# Reading a minibinder interface, one side chain at a time

The starting design was a mostly helical minibinder of 83 residues, modelled against natural cytotoxicity triggering receptor 2-like from birds (Neognathae).

Target sequence, possibly a single domain: MELRALLLLPLCFPGLQAQSPDSEIRLSEGSTLYIHCPYTAQADYRQQKAWCRVRDGQCDLLVETMYPTQYPYPTRAAKGNVSIVDDPMHGTVSITMTNLQAEDSGTYSCVSRSYSYGYFLLRTLSLIVFK

Starting binder: NDDDGRPMIFTAEQILRVGKRIARVLLANPGSSDEEIIDRVQREVLAEGVIAKARSARRLVRAGVKDARAALAADPHALDPLQ

The two are predicted to dock like this:
């Protein structure tokens, strides 16, 4: 029996809730944010990954990867100053946000798309961009 | 519902707690329909505060019941680890 249903994933990875949940990152205006979001390759390599600005527990989508190709090929996307790369060989999502402005301050999440119900949280952080 | 156009984000803890509830209720009620199981689990996870919004809870619970039924069809012991 393979436990591939998303609701059974936490049983296969008992340390999931030990993930460092909330980083605060402070950068000056004009800086570039580089973020890595680790995940287990078994659970999430076949799902699209996304970068969201979070408001009221909901995802305001900034970028989302294309449908995954054959393992271990990375998938990527970019929109404006935001880019995302999903590297299933290393089980990590990498996000870049360039030329940050003070208005970019906020809460952001790296998420994995579930076909059935929305997004599964990989990592969340607070970004503070100061003048 | 107010979640149209902005999908909800669920944590691993939320998914685990909902999954355990589904397993317990589904296995205890083998003659119940999917909708009966969904109604009951939704009520319980809202009452426990696992998920704050009723529509979000129902969406996750429905997906979980569907997955649990498929898993049991393949292996009658599939949900034992969630007990």
């Amino acid at each position: 029996m393979e436990l591939r249903a998303l609701l059974l994933l936490p049983l296969c990875f008992p340390g999931l809730q030990a993930q460092s949940p909330d980083s605060e990152i402070r950068l000056s205006e004009g800086s570039t944010l580089y973020i890595h979001c680790p995940y287990t390759a078994q659970a999430d390599y076949r799902q699209q990954k996304a970068w969201c600005r979070v408001r009221d527990g909901q995802c305001d989508l900034l970028v989302e990867t294309m449908y995954p190709t054959q393992y271990p090929y990375p998938t990527r996307a970019a929109k404006g100053n935001v880019s995302i790369v999903d590297d299933p060989m290393h089980g990590t999502v990498s996000i870049t946000m360039t030329n940050l402005q003070a208005e970019d301050s906020g809460t952001y999440s790296c998420v994995s798309r579930s076909y059935s119900y929305g997004y599964f949280l990989l990592r969340t952080l607070s970004l503070i961009v100061f003048k | 519902n107010d979640d149209d156009g902005r999908p909800m984000i669920f944590t691993a803890e939320q998914i685990l707690r909902v999954g355990k509830r589904i397993a317990r209720v589904l296995l205890a009620n083998p003659g119940s329909s999917d909708e009966e199981i969904i109604d009951r689990v939704q009520r319980e996870v809202l009452a426990e505060g696992v998920i704050a919004k009723a529509r979000s809870a129902r969406r996750l619970v429905r997906a979980g019941v569907k997955d649990a039924r498929a898993a049991l069809a393949a292996d009658p012991h599939a949900l034992d680890p969630l007990q």

The binder laid a short strand alongside the target. Its Met8 and Phe10 made backbone hydrogen bonds with target Tyr119, Phe10 also paired with target Leu121, and Ile9 rested between them on a hydrophobic patch. Binder Phe10, Ile15, Arg59 and Leu60 gathered around target Tyr117, while the second, fourth and fifth helices met the target's leucine-rich N-terminal segment.

All structures here were computed, and the effects on binding are estimates that no experiment has checked. Each candidate introduced a binder mutation into the best design so far, and only improvements were carried forward.

## 1. Candidate p.Ile9Leu

Ile9, in the binder's strand, lay against target Val54, Cys59, Val111 and Leu121. With leucine there, the design was far less likely to bind, by the model. No reliable placement on the target emerged. Since the two side chains are equally large and similarly hydrophobic, the position of the branch probably mattered: isoleucine branches at the beta carbon, which suits strands.

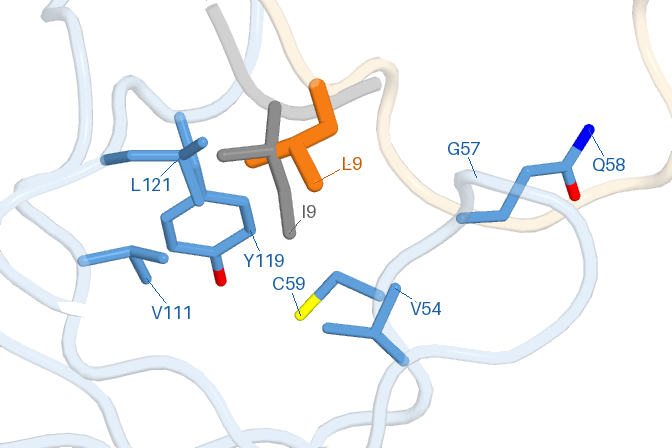
The p.Ile9Leu site, with the old side chain in gray, the new one in orange, and target residues including Val54, Cys59, Val111 and Leu121 in blue. Here and below, any dashes link polar atoms that lie close in one sampled model; a bond that most other predictions lack is treated as absent in the text.

## 2. Candidate p.Arg59His

In the binder's fourth helix, Arg59 leaned on target Tyr117. Histidine left the modelled likelihood of binding about the same and was not adopted. It too touched the tyrosine, and binder Asp67 gained contact with target Leu6. Either side chain apparently could cover this side of the ring.

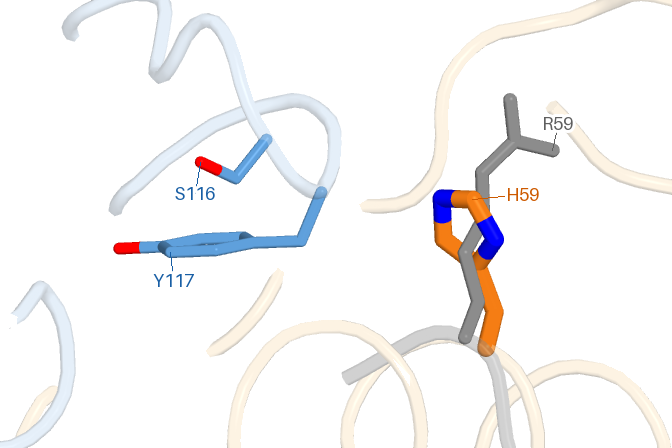
The p.Arg59His mutation beside target Ser116 and Tyr117.

## 3. Candidate p.Met8Phe

Met8, in the loop before the binder's strand, paired with target Tyr119 through its backbone. The model found the phenylalanine version more likely to bind, making it the best design so far. Phe8 kept the pairing and settled against target Gln58, to which the backbone of binder Arg6 now hydrogen-bonded. The rigid ring probably offered a better packing surface than flexible methionine.

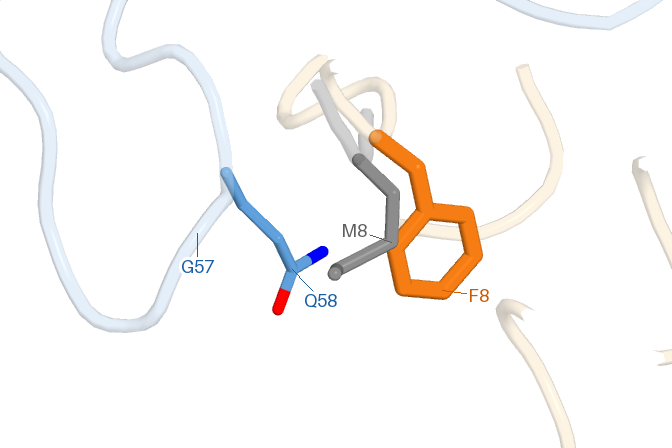
Target Gly57 and Gln58 alongside p.Met8Phe.

## 4. Candidate p.Asp67Lys

This mutation reversed the charge of Asp67, a fourth-helix residue touching target Ala5. Binding became much less likely in the model, which found no convincing arrangement of the complex. Lysine's positive charge or greater length may have been responsible, but the mutation changed both at once.

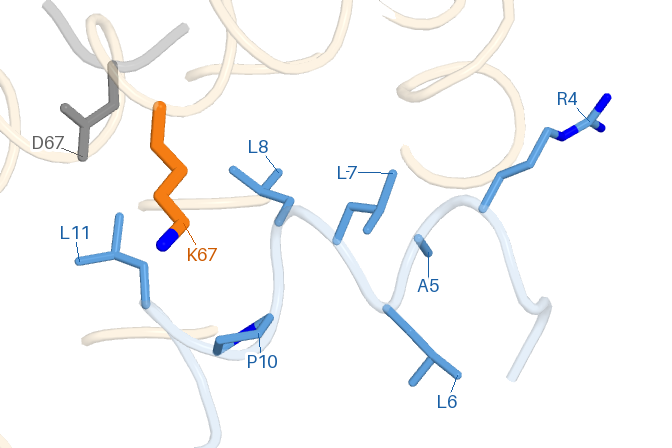
The p.Asp67Lys site with target Arg4, Ala5, Leu6 and their neighbours.

## 5. Candidate p.Pro7Lys

Pro7, in the binder's first helix, touched target Tyr119 and shared a backbone hydrogen bond with target Cys59. Lysine made the design more likely to bind, by the model, and was carried forward with Phe8. The backbone bond survived, but the Tyr119 contact disappeared, as did the links from binder Arg6 to target Gln58 and from binder Ala63 to target Tyr117. These losses did not explain the gain.

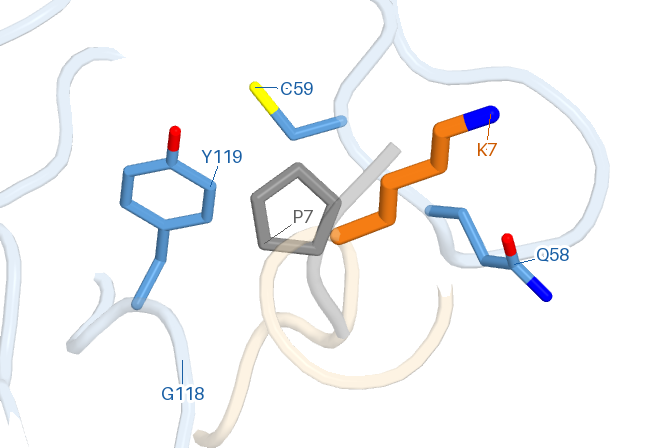
A view of p.Pro7Lys with target Gln58, Cys59 and Tyr119.

## 6. Candidate p.Phe10His

The binder's Phe10 pressed against target Tyr117 while its backbone paired with target Tyr119 and Leu121. The histidine candidate was predicted to be far less likely to bind. Its backbone bonds held, but position 10 lost the Tyr117 contact and binder Ile9 left target Gln58. New contacts from binder Ala12 and Ala63 did not compensate. A smaller, more polar ring was probably a poor partner for the tyrosine.

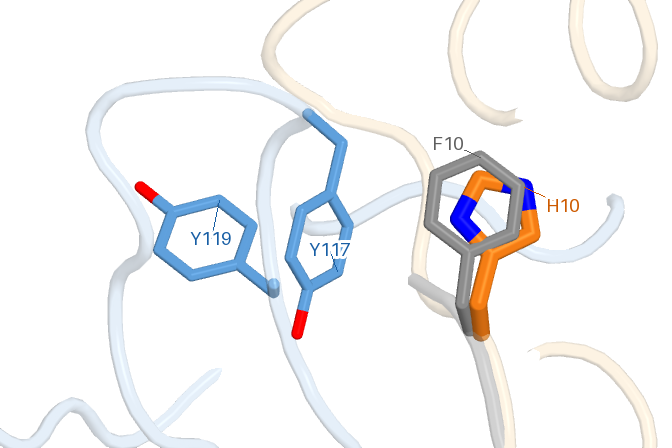
The p.Phe10His mutation next to target Tyr117 and Tyr119.

## 7. Candidate p.Ile9Gln

Binder Ile9 now sat against target Gln58, Cys59, Val111 and Leu121. Glutamine sharply lowered the modelled likelihood of binding. The binder could not be placed with confidence, plausibly because a flexible, polar side chain had replaced a compact, branched one on a largely nonpolar patch.

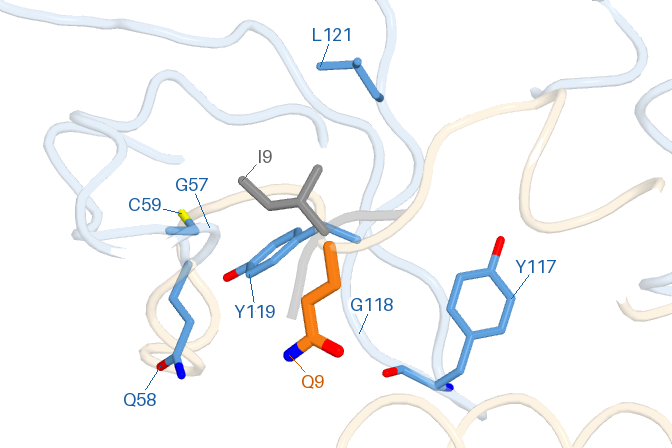
The p.Ile9Gln variant laid onto the earlier pose, near target Gln58, Cys59, Tyr119 and Leu121.

## 8. Candidate p.Ala63Thr

Ala63, on the binder's fourth helix, touched target Ser116. With threonine, the design was less likely to bind, by the model. Thr63 kept that contact and reached target Leu6, but binder Asp67 lost its packing and hydrogen bond with that leucine and met target Arg4 instead. The added bulk may have displaced a neighbour's more useful interaction.

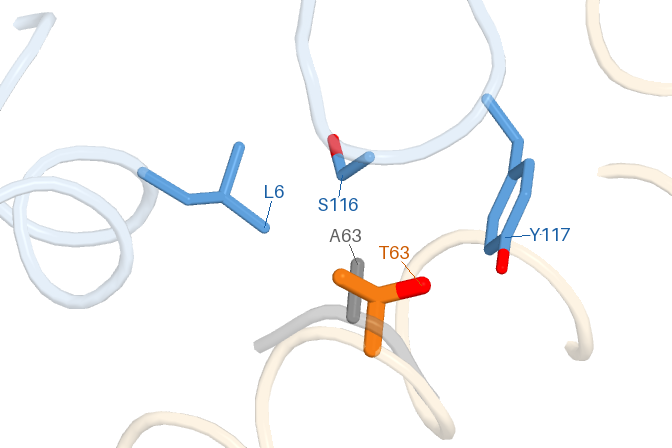
Target Leu6, Ser116 and Tyr117 around p.Ala63Thr.

## 9. Candidate p.Ala12Thr

In the binder's second helix, Ala12 rested on target Phe120. The model rated the threonine candidate less likely to bind. Thr12 added contacts with target Pro10 and Gln17, while, among other changes, binder Asp67 lost touch with target Leu6. Extra contacts did not ensure a better fit, and threonine's lower helix propensity may have contributed.

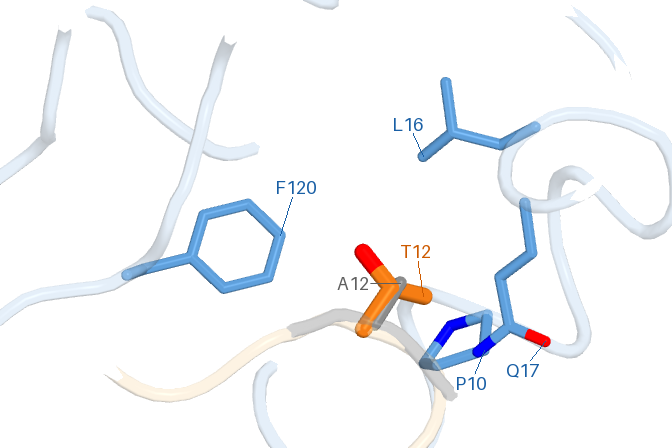
The p.Ala12Thr site with target Pro10, Gln17 and Phe120.

## 10. Candidate p.Ile9Met

Methionine replaced binder Ile9 against target Gln58, Cys59, Val111 and Leu121. This candidate came out much less likely to bind in the model. Met9 reached target Val54 but gave up target Leu121, part of the strand with which the binder paired. As with leucine, hydrophobicity seemed insufficient without isoleucine's shape.

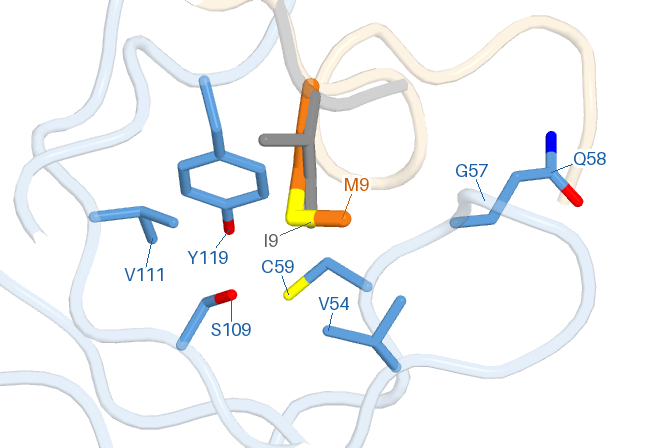
A view of p.Ile9Met among target Val54, Gln58, Cys59 and Val111.

## 11. Candidate p.Thr11Ile

Thr11, in the binder's strand, only grazed target Phe120 and Leu121. Isoleucine made predicted binding far less likely, and no dependable pose was found. The sparse contacts did not explain so large an effect. Both residues are beta-branched, so threonine's hydroxyl or smaller size may have supported the local structure.

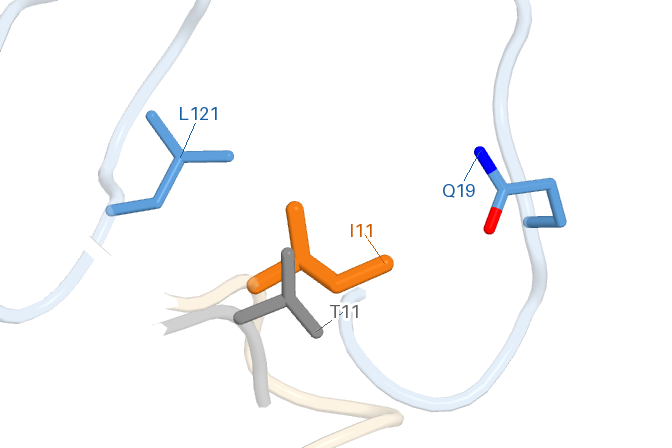
The p.Thr11Ile variant superimposed on the earlier pose, beside target Gln19 and Leu121.

## 12. Candidate p.Ile9Arg

Here arginine took the place of binder Ile9 amid target Gln58, Cys59, Val111 and Leu121. By the model, the result was far less likely to bind. Its position on the target was uncertain. Arginine lacked the compact branched shape, and burying its charge would presumably have added a further cost.

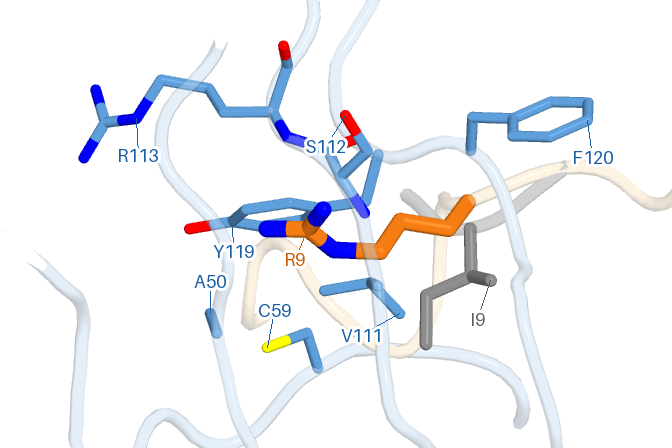
The p.Ile9Arg variant overlaid on the earlier pose, with target Cys59, Val111, Arg113 and Tyr119.

## 13. Candidate p.Phe10Ile

Binder Phe10, which touched target Tyr117 and paired with target Tyr119 and Leu121, became isoleucine. The computed likelihood of binding fell steeply. Ile10 retained all those interactions, yet binder Phe8 lost target Gln58, and binder Ile15 and Leu16 lost target Pro10. Together with histidine, this suggested that the position needed a large nonpolar ring to keep the surrounding interface seated.

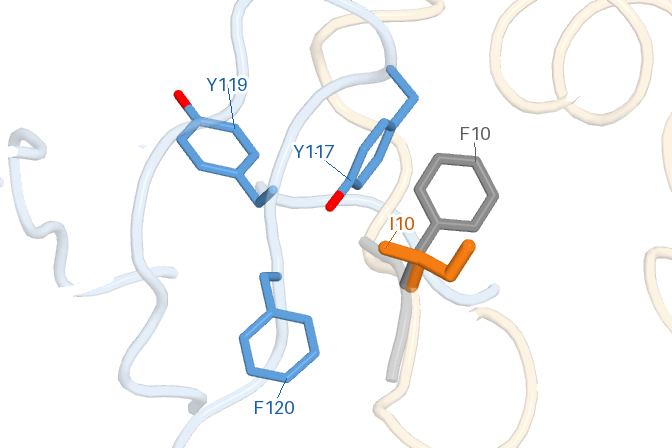
Target Tyr117, Tyr119 and Phe120 around p.Phe10Ile.

## 14. Candidate p.Asp67Lys

In the best design so far, binder Asp67 lay against target Leu6 and hydrogen-bonded to its backbone. Lysine in this setting left the design much less likely to bind, by the model. The binder shifted, and Lys67 merely brushed target Leu8 and Ser116. Aspartate can accept a hydrogen bond from a backbone amide, whereas lysine's charged side chain cannot, which probably cost an anchor.

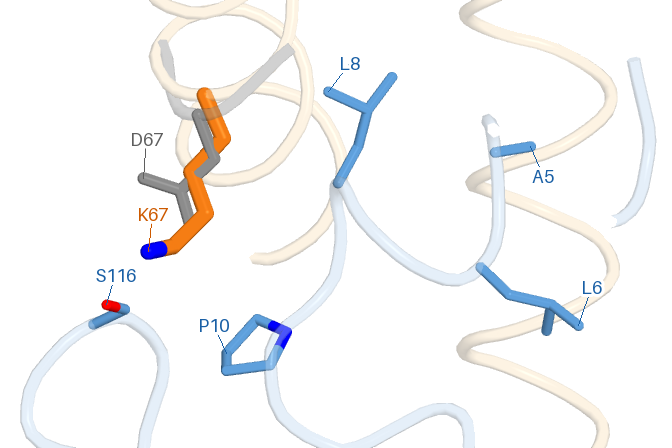
The p.Asp67Lys mutation with target Leu6, Leu8 and Ser116.

## 15. Candidate p.Leu60Ala

Leu60 extended from the binder's fourth helix onto target Tyr117. The alanine candidate was far less likely to bind, according to the model, and yielded no trustworthy complex. Shortening the side chain probably removed part of the hydrophobic seat for the tyrosine, although it could also have loosened the binder's own fold.

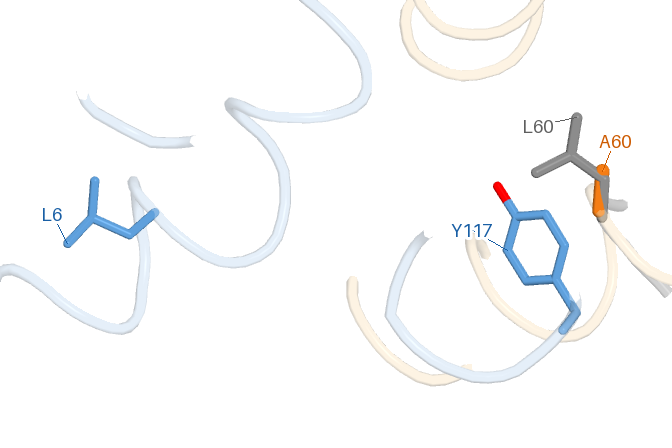
The p.Leu60Ala site beside target Leu6 and Tyr117.

## 16. Candidate p.Gly64Leu

Gly64, also in the binder's fourth helix, had only glancing contact with target Leu6 and Leu7. Leucine raised the modelled likelihood of binding and joined Lys7 and Phe8 in the best design so far. Leu64 itself hardly reached target Leu3, but the pose changed. Binder Ala63 met target Tyr117, binder Asp67 lost its bond to target Leu6 and gained one to target Tyr115, and binder Ile15 and Leu16 left target Pro10. The benefit was probably indirect, through a steadier helix or the new seating.

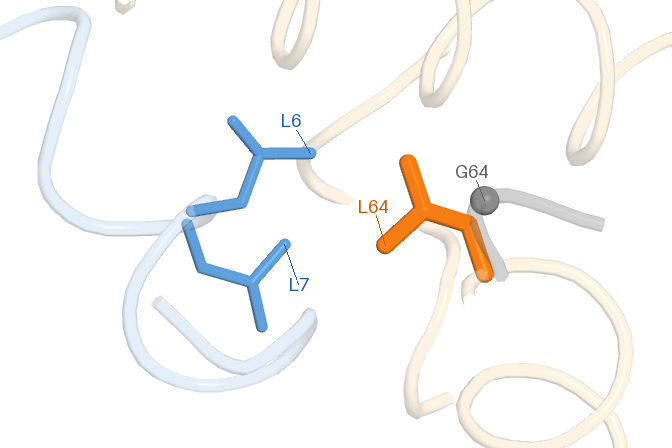
A view of p.Gly64Leu with target Leu6 and Leu7.

## 17. Candidate p.Ala68Leu

One helical turn further along, binder Ala68 skimmed target Leu3. With leucine, the design was about as likely to bind as before, by the model, so alanine stayed. In a shifted pose, Leu68 met target Leu8, while binder Ile15 and Leu82 lost target Leu6 and Leu7, respectively. The gain and losses seemed to cancel.

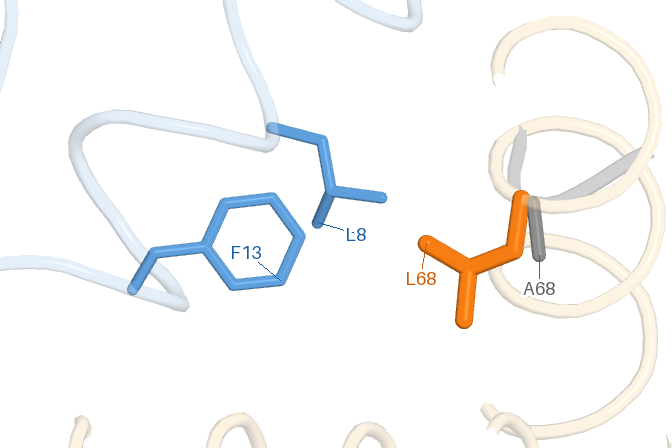
The p.Ala68Leu site near target Leu8 and Phe13, with the old binder laid onto the new pose.

## 18. Candidate p.Lys7Ser

Binder Lys7 held target Cys59 through a backbone hydrogen bond. Serine made no clear difference to the predicted likelihood of binding, and lysine was retained. Ser7 preserved the bond and added another to target Gln58. The similar showing of two such different residues suggested that backbone geometry, which proline had restricted, mattered more here than the side chain.

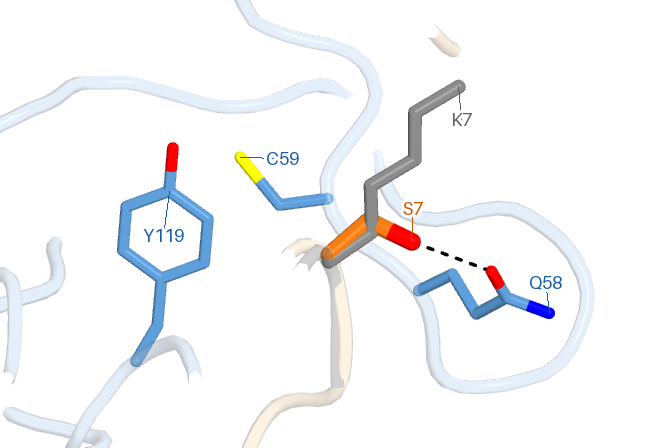
Target Gln58, Cys59 and Tyr119 alongside p.Lys7Ser.

## 19. Candidate p.Asp67Lys

With Leu64 in place, binder Asp67 touched target Leu3 and hydrogen-bonded to both its backbone and target Tyr115. The model judged the lysine candidate less likely to bind. Both bonds vanished, the pose moved, and Lys67 lay against target Cys12 and Pro14. That packing apparently could not replace a short hydrogen-bond acceptor.

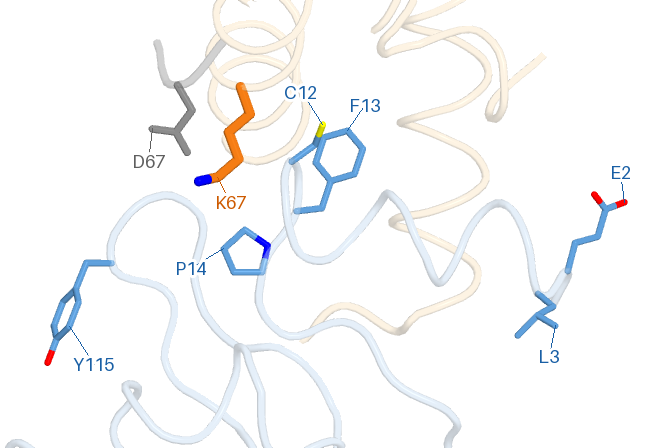
The p.Asp67Lys mutation among target Leu3, Cys12, Pro14 and Tyr115.

## The resulting design and what this target wants

The best design overall was candidate 16: NDDDGRKFIFTAEQILRVGKRIARVLLANPGSSDEEIIDRVQREVLAEGVIAKARSARRLVRALVKDARAALAADPHALDPLQ

It carried p.Pro7Lys/p.Met8Phe/p.Gly64Leu and was far more likely to bind than the starting design, by the model, with a confidently predicted interface.

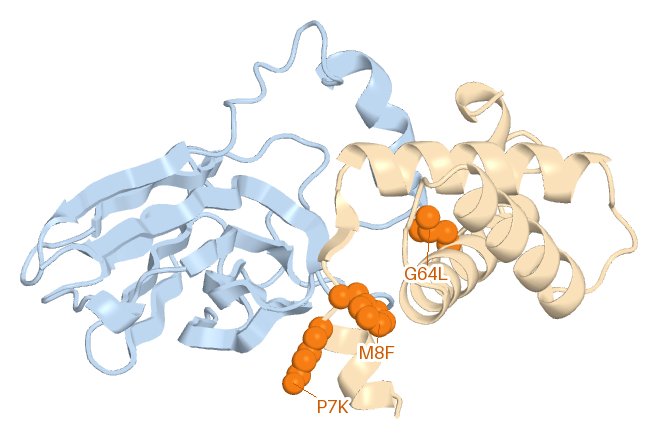
The final complex, with the target in pale blue, the binder in pale orange, and side chains that differ from the start as orange spheres.

The predictions favored a binder whose backbone paired with target Cys59, Tyr119 and Leu121, supported by closely fitted side chains. Binder position 9 called for isoleucine, and even the hydrophobic alternatives leucine and methionine fared badly. Position 10 called for phenylalanine's nonpolar ring, and position 11 for threonine over isoleucine. Phenylalanine was preferred to methionine at position 8, while lysine or serine suited position 7 better than proline.

Target Tyr117 formed the other focus of the interface. Around it, the predictions favored hydrophobic bulk at binder positions 10 and 60, and accepted arginine or histidine at 59. Elsewhere on the binder's helices, they favored small alanines at 12 and 63, leucine over glycine at 64, and aspartate at 67 to accept hydrogen bonds.

The changes to avoid, by the model, were reshaping binder positions 9 to 11, trimming Leu60, putting threonine at 12 or 63, and placing lysine at 67. Contacts with the target's N-terminal segment changed from pose to pose, making them a less certain guide than the strand pairing and the packing around target Tyr117.